Designing a minibinder against a GrpB family protein from Bacillaceae

Target sequence: MLGLKRNDVRLVPYDPQWSQMADERIKELSALTDMLEHRIAHIGSTAIADMPAKPIIDLAVGVEQLDADHNDLFRQLKQCGFLRLRVQKQEEIVFAAFTDDSYETKTHILHLMTYNGELWNNLLFFRDYMNTHSAEHSAYAALKRRAASAHPTSIPAYTEEKTAFVHRIYQLRT

Starting binder sequence: KKKLKKKLKKLYKKYGFDEFFAEFRELLKEGKASESAFVSFAYNTFPELDDEIIAALLEIFKKKQ

A model of the two together, with the target as the first chain:
Amino acid sequence: MLGLKRNDVRLVPYDPQWSQMADERIKELSALTDMLEHRIAHIGSTAIADMPAKPIIDLAVGVEQLDADHNDLFRQLKQCGFLRLRVQKQEEIVFAAFTDDSYETKTHILHLMTYNGELWNNLLFFRDYMNTHSAEHSAYAALKRRAASAHPTSIPAYTEEKTAFVHRIYQLRT
Amino acid sequence: KKKLKKKLKKLYKKYGFDEFFAEFRELLKEGKASESAFVSFAYNTFPELDDEIIAALLEIFKKKQ
Repeated sequence: MLGLKRNDVRLVPYDPQWSQMADERIKELSALTDMLEHRIAHIGSTAIADMPAKPIIDLAVGVEQLDADHNDLFRQLKQCGFLRLRVQKQEEIVFAAFTDDSYETKTHILHLMTYNGELWNNLLFFRDYMNTHSAEHSAYAALKRRAASAHPTSIPAYTEEKTAFVHRIYQLRT
Repeated sequence: KKKLKKKLKKLYKKYGFDEFFAEFRELLKEGKASESAFVSFAYNTFPELDDEIIAALLEIFKKKQ
């Protein structure tokens, strides 16, 4: 079951249905936006087999230039239930989908970014690396459990605990 | 209170809260939200803002209706 409330750092065991849920969402987005499916990717911990994760699906959407006018795309994303979050980020524009009209429980996070840009390549590499390297997979799982235990009510603090590990893996790409 | 007022003015220019209010009003008109969802919608839209600012946004939203 997808869904996480604000300030709830809850990890659940890997659910093999996450890949199918993401694929179905990608097909829906592709059909509505006319974007090629390979410009939409399942990323994050729910895309890593046997990884405990927050029950929220992360999707990356790659456009040619992030700083271009995307008003039509934003409208199409809203029609798919993705509402823009006003976070201050340089390499992405972030959207969320929710379980219902209370807007209490997120099910998906969509990350709009430059296709084949630095962030795109790092996110896909991290996913693929964790799926093929068992020692680093185990280390990341243990780190996530410790971070969630240490910061059960703060997503930002939980994310910060993982930053050094994630950036180290990114540097293996080059 | 004086500190909050100055902080809110700075954030108003940074985030453009009037556009946010318009967005939520459109959801209300479309039947895709109720007024009781404002606080949750605001927290999720602006995860970097604290409770004091979110409460102030609610009061401004109510007054501009």

The effect of each replacement is inferred from prediction, so structures and outcomes alike are computed, not measured.

Candidate 1. Does p.Tyr43His/p.Thr45Val weaken the interaction between the starting binder and the target?

Result: No, the predicted interaction tightens. In the binder's third helix, His43 rests against target Arg6 as tyrosine did, and Val45 keeps threonine's packing and backbone hydrogen bond with target Arg86. Valine trades a hydroxyl for a methyl, which may suit the arginine's hydrocarbon stem, but the contacts single out neither replacement. This becomes the running best.

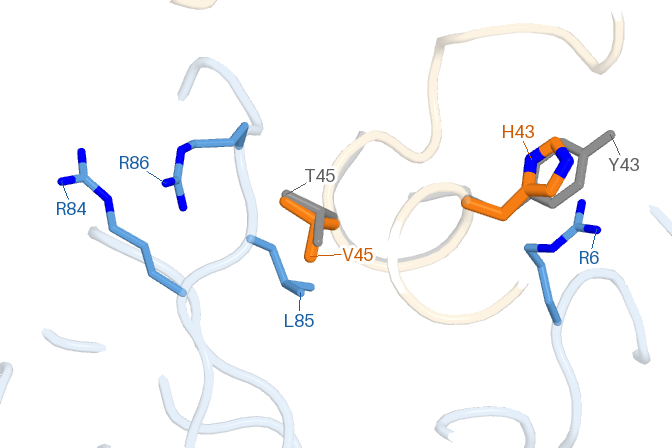
The p.Tyr43His/p.Thr45Val sites near target Arg6 and Arg86, with old side chains gray, new ones orange and target residues blue. These views use one predicted model apiece and draw its polar contacts as dashes; the description keeps to bonds found in a majority of the models.

Candidate 2. After p.His43Glu/p.Asn44Ile, how well does this binder bind?

Result: Probably far less well than before. Binder Glu43 gains a salt bridge to target Arg6, but neighbouring Ile44 cannot make asparagine's hydrogen bonds to target Lys106 and the Tyr103 backbone. Their loss may outweigh the new charge pair. Candidate 1 remains the running best.

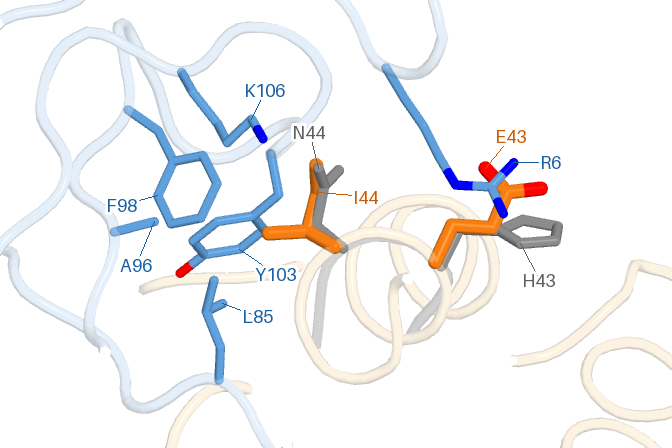
The p.His43Glu/p.Asn44Ile sites with target Arg6, Phe98, Tyr103 and Lys106.

Candidate 3. Can I order p.Glu19Ile/p.Val45Asn without worrying about losing binding?

Result: No, predicted binding drops sharply. Ile19, in the binder's second helix, only grazes target Arg84. Binder Asn45 hydrogen bonds to target Arg86, but the binder shifts, losing the salt bridge from its Glu23 to that arginine and the contact of its Phe41 with target Tyr103. The local gains apparently fail to repay the rearrangement.

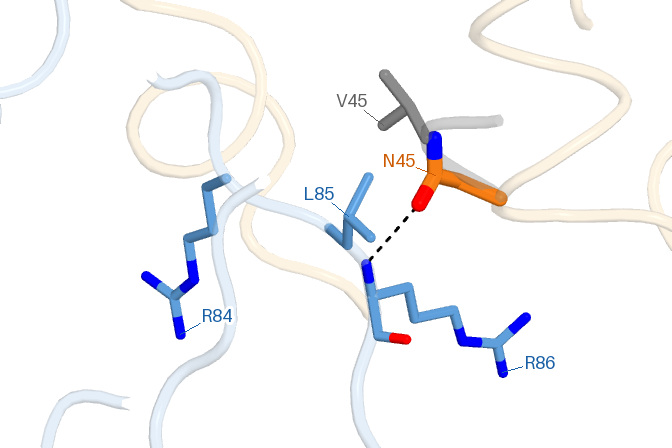
The p.Val45Asn site with target Arg84, Leu85 and Arg86.

Candidate 4. Rate p.Ala33His/p.Val45Ala: helps, hurts, or neutral?

Result: Hurts badly, by prediction. Binder Ala45 retains the backbone hydrogen bond to target Arg86 but seems too small to pack there. In the binder's loop, His33 settles against target Asp101 and Tyr103, while adjacent binder Lys32 loses its backbone hydrogen bond to Tyr103. Either replacement could be responsible.

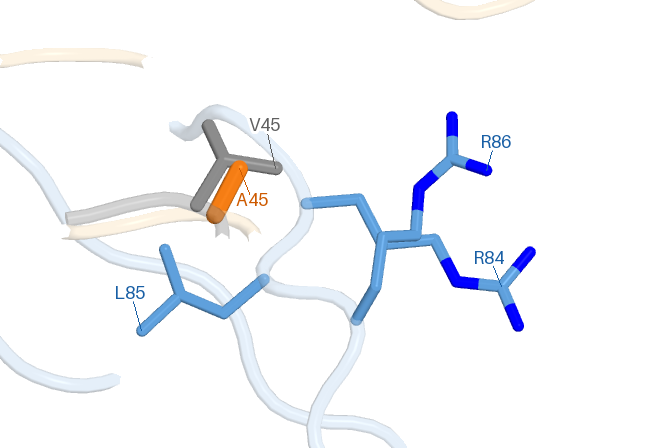
The p.Val45Ala site with target Arg84, Leu85 and Arg86.

Candidate 5. Would one anticipate the p.Phe20Tyr/p.Leu27Pro variant to bind less well than the running best?

Result: Yes, weaker binding is predicted. Binder Tyr20 adds a hydrogen bond to target Arg86, but that arginine loses its salt bridge with binder Glu23 and its packing with binder Val45. Pro27 gives up leucine's faint contacts with target Lys78, Leu83 and Tyr103 and, lacking a backbone NH, may distort the binder's second helix.

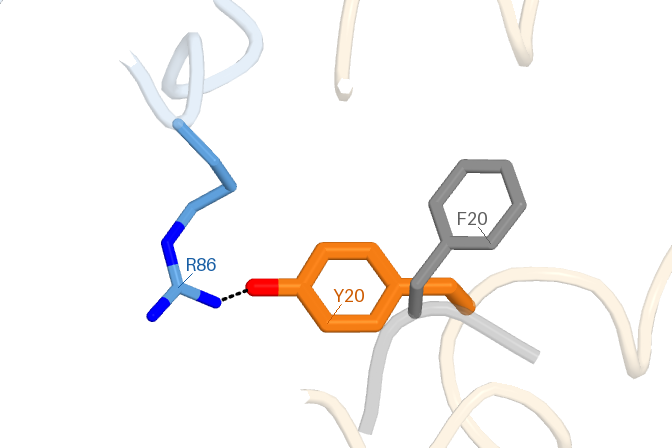
The p.Phe20Tyr site with target Arg86.

Candidate 6. Does p.Glu19Gln/p.Leu27Phe weaken the interaction?

Result: Yes, the predicted interaction weakens greatly. In the binder's second helix, Glu19 had no lasting partner and Leu27 only brushed the target. The replacements remove a charge and add a bulky ring, but the binder can no longer be placed reliably, so contacts cannot explain the loss.

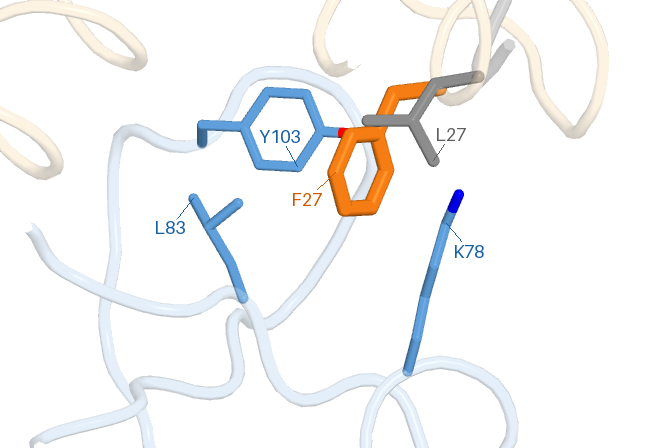
The p.Leu27Phe site with target Lys78, Leu83 and Tyr103.

Candidate 7. After p.Lys14Tyr/p.Ala33Arg, how well does this binder bind?

Result: Much less well, according to the prediction. Both marginal positions gain contact: Tyr14 in the binder's first helix lies against target Gln88, and binder Arg33 hydrogen bonds to the target backbone at Asp101 and Ser102. However, binder Lys32, Ala37 and Ser40 lose contacts along target Ser102 to Glu104, suggesting that the long arginine crowds this loop.

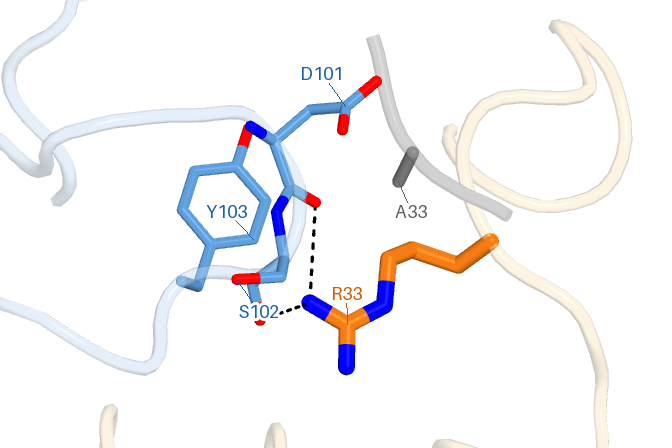
The p.Ala33Arg site with target Asp101, Ser102 and Tyr103.

Candidate 8. Can I order p.Phe20Leu/p.Phe46Lys without risking binding?

Result: No, binding is expected to fall steeply. Binder Phe20 had no persistent target contact, whereas Phe46, in the loop after the third helix, leaned on target Arg86. Lysine there might repel the arginine, but with no dependable placement of the binder, this is conjecture.

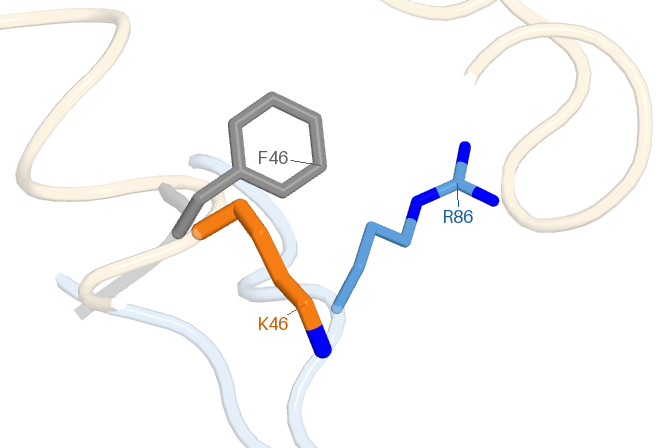
The p.Phe46Lys site with target Arg86.

Candidate 9. Rate p.Lys14His/p.Ala37Leu: helps, hurts, or neutral?

Result: Hurts, with a large predicted loss. Binder His14 gains a hydrogen bond to target Gln88, and Leu37 in the third helix meets target Ser102 as alanine did. Yet binder Glu23, Lys32 and Ser40 lose their respective links to target Arg86, Tyr103 and Glu104. Leucine may be too bulky for so close an approach.

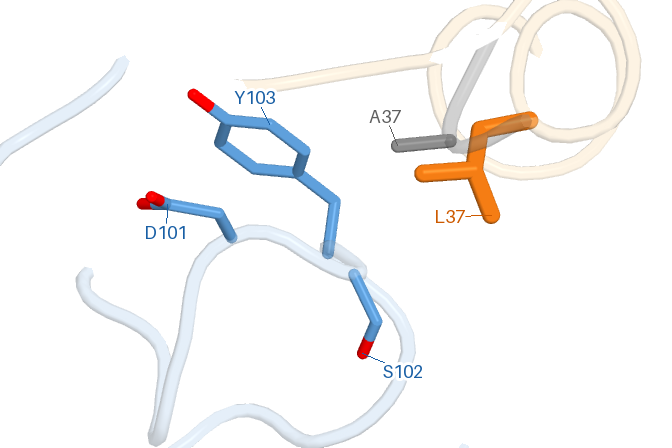
The p.Ala37Leu site with target Asp101, Ser102 and Tyr103.

Candidate 10. Would one anticipate p.Glu23Ala/p.Ser40Asn to bind less well than the running best?

Result: Yes, weaker binding is expected. Binder Asn40 keeps serine's contact with target Glu104, reaches Tyr103 and hydrogen bonds to the Ser102 backbone. Binder Ala23, however, forfeits the salt bridge to target Arg86, plausibly the greater effect.

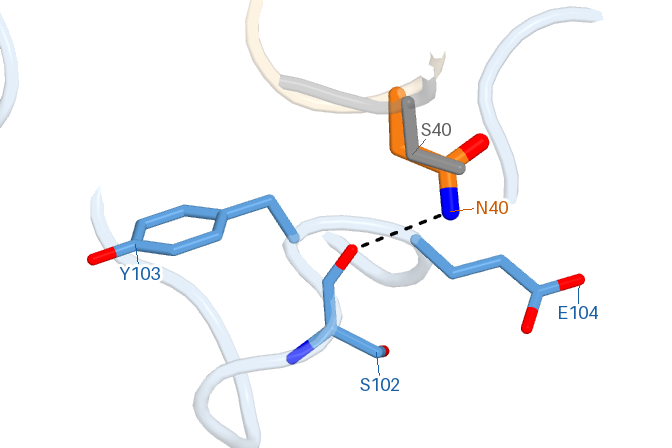
The p.Ser40Asn site with target Ser102, Tyr103 and Glu104.

Candidate 11. Does p.Phe46Tyr/p.Pro47Glu weaken the interaction?

Result: Yes, it weakens the modelled interaction. These binder loop positions still sit against target Arg86 and Val87, and binder His43 even gains a hydrogen bond to target Arg6. The contacts leave the decline unexplained, though removing proline's rigid ring may loosen the loop.

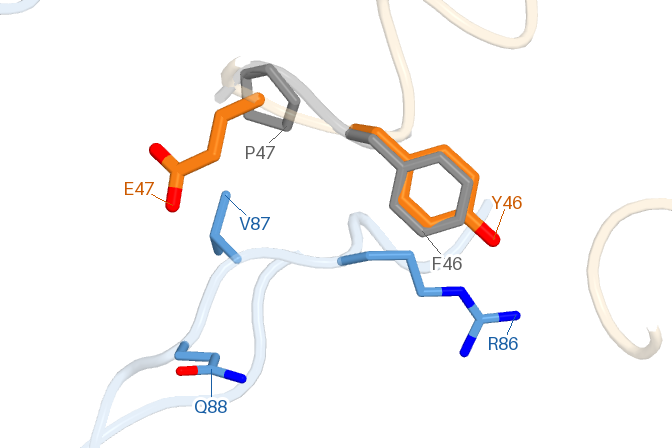
The p.Phe46Tyr/p.Pro47Glu sites with target Arg86, Val87 and Gln88.

Candidate 12. After p.Glu23Val/p.His43Trp, how well does this binder bind?

Result: It is predicted to bind far less well. Binder Trp43 lies against target Arg6 as histidine did, its larger ring finding no new partner. Binder Val23 abandons the salt bridge to target Arg86. That echoes candidate 10, although neither case isolates position 23.

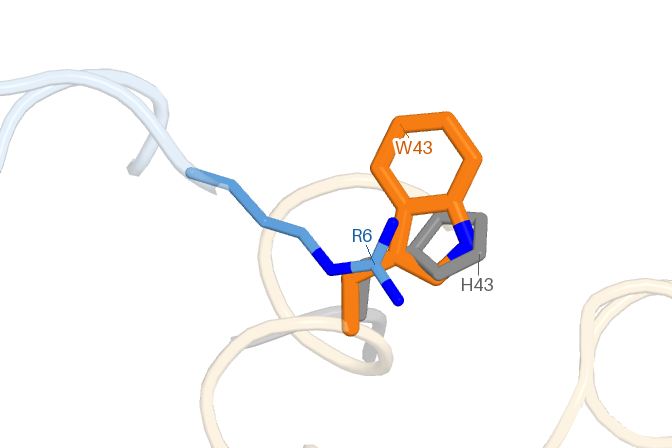
The p.His43Trp site with target Arg6.

Candidate 13. Can I order p.Lys14Ser/p.Ser40Tyr without worrying about losing binding?

Result: No, computed binding drops. Binder Ser14 loses only lysine's glancing contact with target Gln88, while binder Tyr40 spreads across target Tyr103 and Glu104 and hydrogen bonds to the latter. Binder Asp51 also gains a salt bridge to target Arg6. These apparent gains offer no clear reason for the drop.

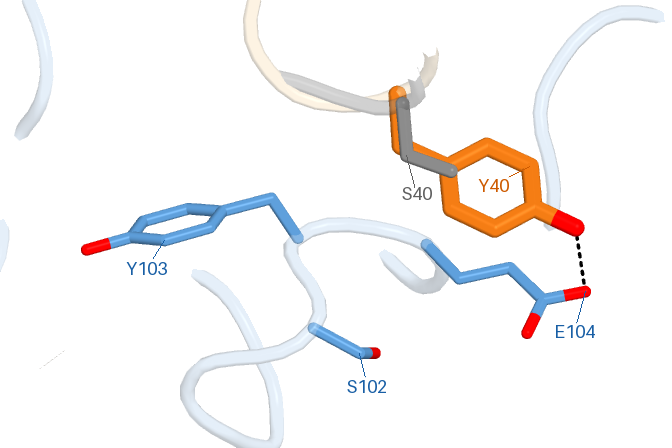
The p.Ser40Tyr site with target Ser102, Tyr103 and Glu104.

Candidate 14. Rate p.Glu26Arg/p.Phe46Lys: helps, hurts, or neutral?

Result: Hurts severely in the prediction. Glu26, in the binder's second helix, skimmed target Lys78, and binder Phe46 rested on target Arg86, so both replacements risk repulsion between positive charges. No reliable bound arrangement emerges, as in candidate 8, which casts suspicion on the shared Lys46.

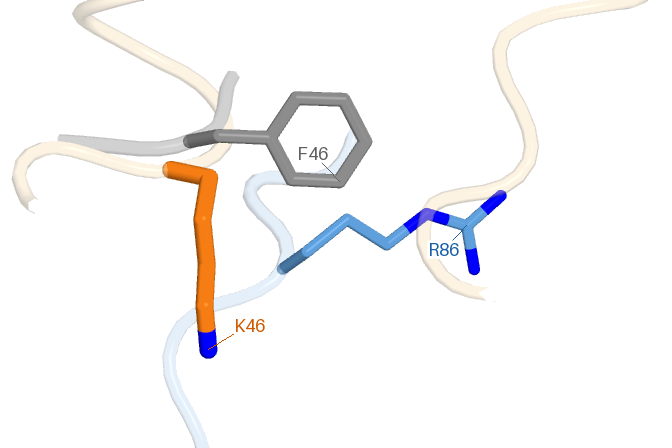
The p.Phe46Lys site beside target Arg86.

Candidate 15. Would one anticipate p.Phe41Leu/p.Asn44Gln to bind less well than the running best?

Result: No; better binding is predicted. In the binder's third helix, Leu41 keeps phenylalanine's contacts with target Leu83 and Tyr103 and adds Phe98. Binder Gln44, a methylene longer than asparagine, preserves the hydrogen bonds to target Lys106 and the Tyr103 backbone, bonds to the Glu104 backbone and reaches Arg6.

Binder Ser40 now hydrogen bonds to the target backbone too, and binder Glu19 forms a salt bridge with target Arg86. A smaller hydrophobic group and a longer amide may together seat the helix better. This replaces candidate 1 as the running best.

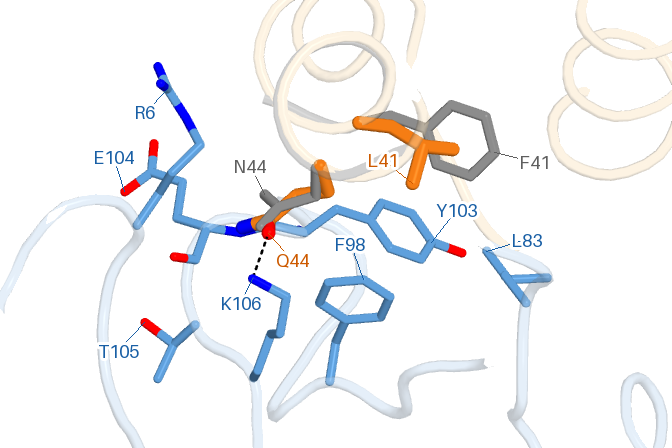
The p.Phe41Leu/p.Asn44Gln sites with target Arg6, Leu83, Phe98, Tyr103, Glu104 and Lys106.

Candidate 16. Does p.Leu41Ala/p.Gln44Glu weaken the interaction?

Result: Yes, the predicted interaction is far weaker. Binder Ala41 still meets target Tyr103 but falls short of Leu83 and Phe98. Binder Glu44 forms a salt bridge with target Lys106, yet its carboxylate cannot donate glutamine's hydrogen bonds to the target backbone. The binder shifts, and its Ser40 loses bonds to that backbone as well. Charge pairing seems a poor substitute for the lost fit.

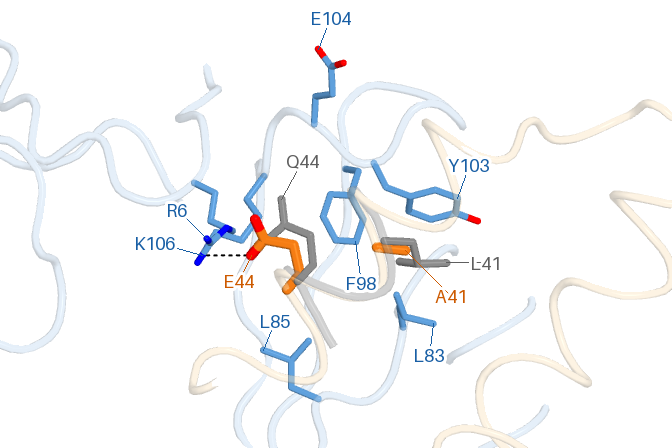
The p.Leu41Ala/p.Gln44Glu sites with target Leu83, Phe98, Tyr103, Glu104 and Lys106.

The best design overall is candidate 15, which carries p.Phe41Leu/p.Tyr43His/p.Asn44Gln/p.Thr45Val. Its interface is confidently modelled, and its predicted binding is far better than the starting binder's.

Final binder sequence: KKKLKKKLKKLYKKYGFDEFFAEFRELLKEGKASESAFVSLAHQVFPELDDEIIAALLEIFKKKQ

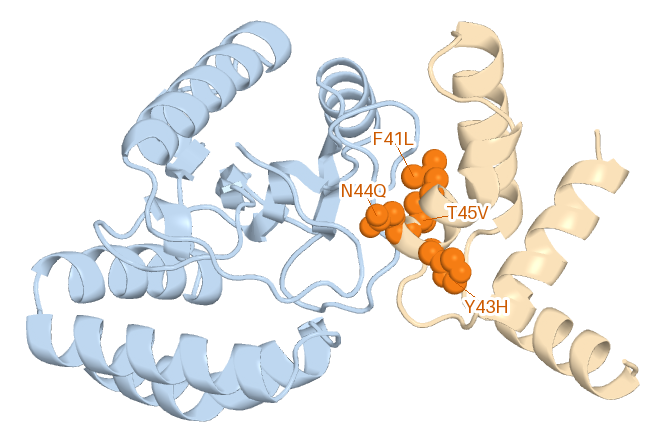
The whole final complex, with the target pale blue, the binder pale orange and side chains that differ from the start as orange spheres.

The predictions favor a binder whose third helix fits closely against the target loops around Arg86 and Tyr103. Because replacements come in pairs, individual preferences are inferences. On the binder, they point to leucine at 41 against target Leu83, Phe98 and Tyr103, and an amide at 44, preferably glutamine, that can both donate and accept hydrogen bonds. Histidine at 43 suits target Arg6, and valine at 45 packs against target Arg86 while their backbones pair.

Around this core, the predictions favor small binder residues at 33, 37 and 40, retention of Phe46 and Pro47, and a second-helix glutamate within reach of target Arg86. They disfavor bulk beside target Asp101 to Glu104, lysine at binder position 46, alanine at 41 or 45, proline within the second helix, and new contacts gained at the expense of established ones.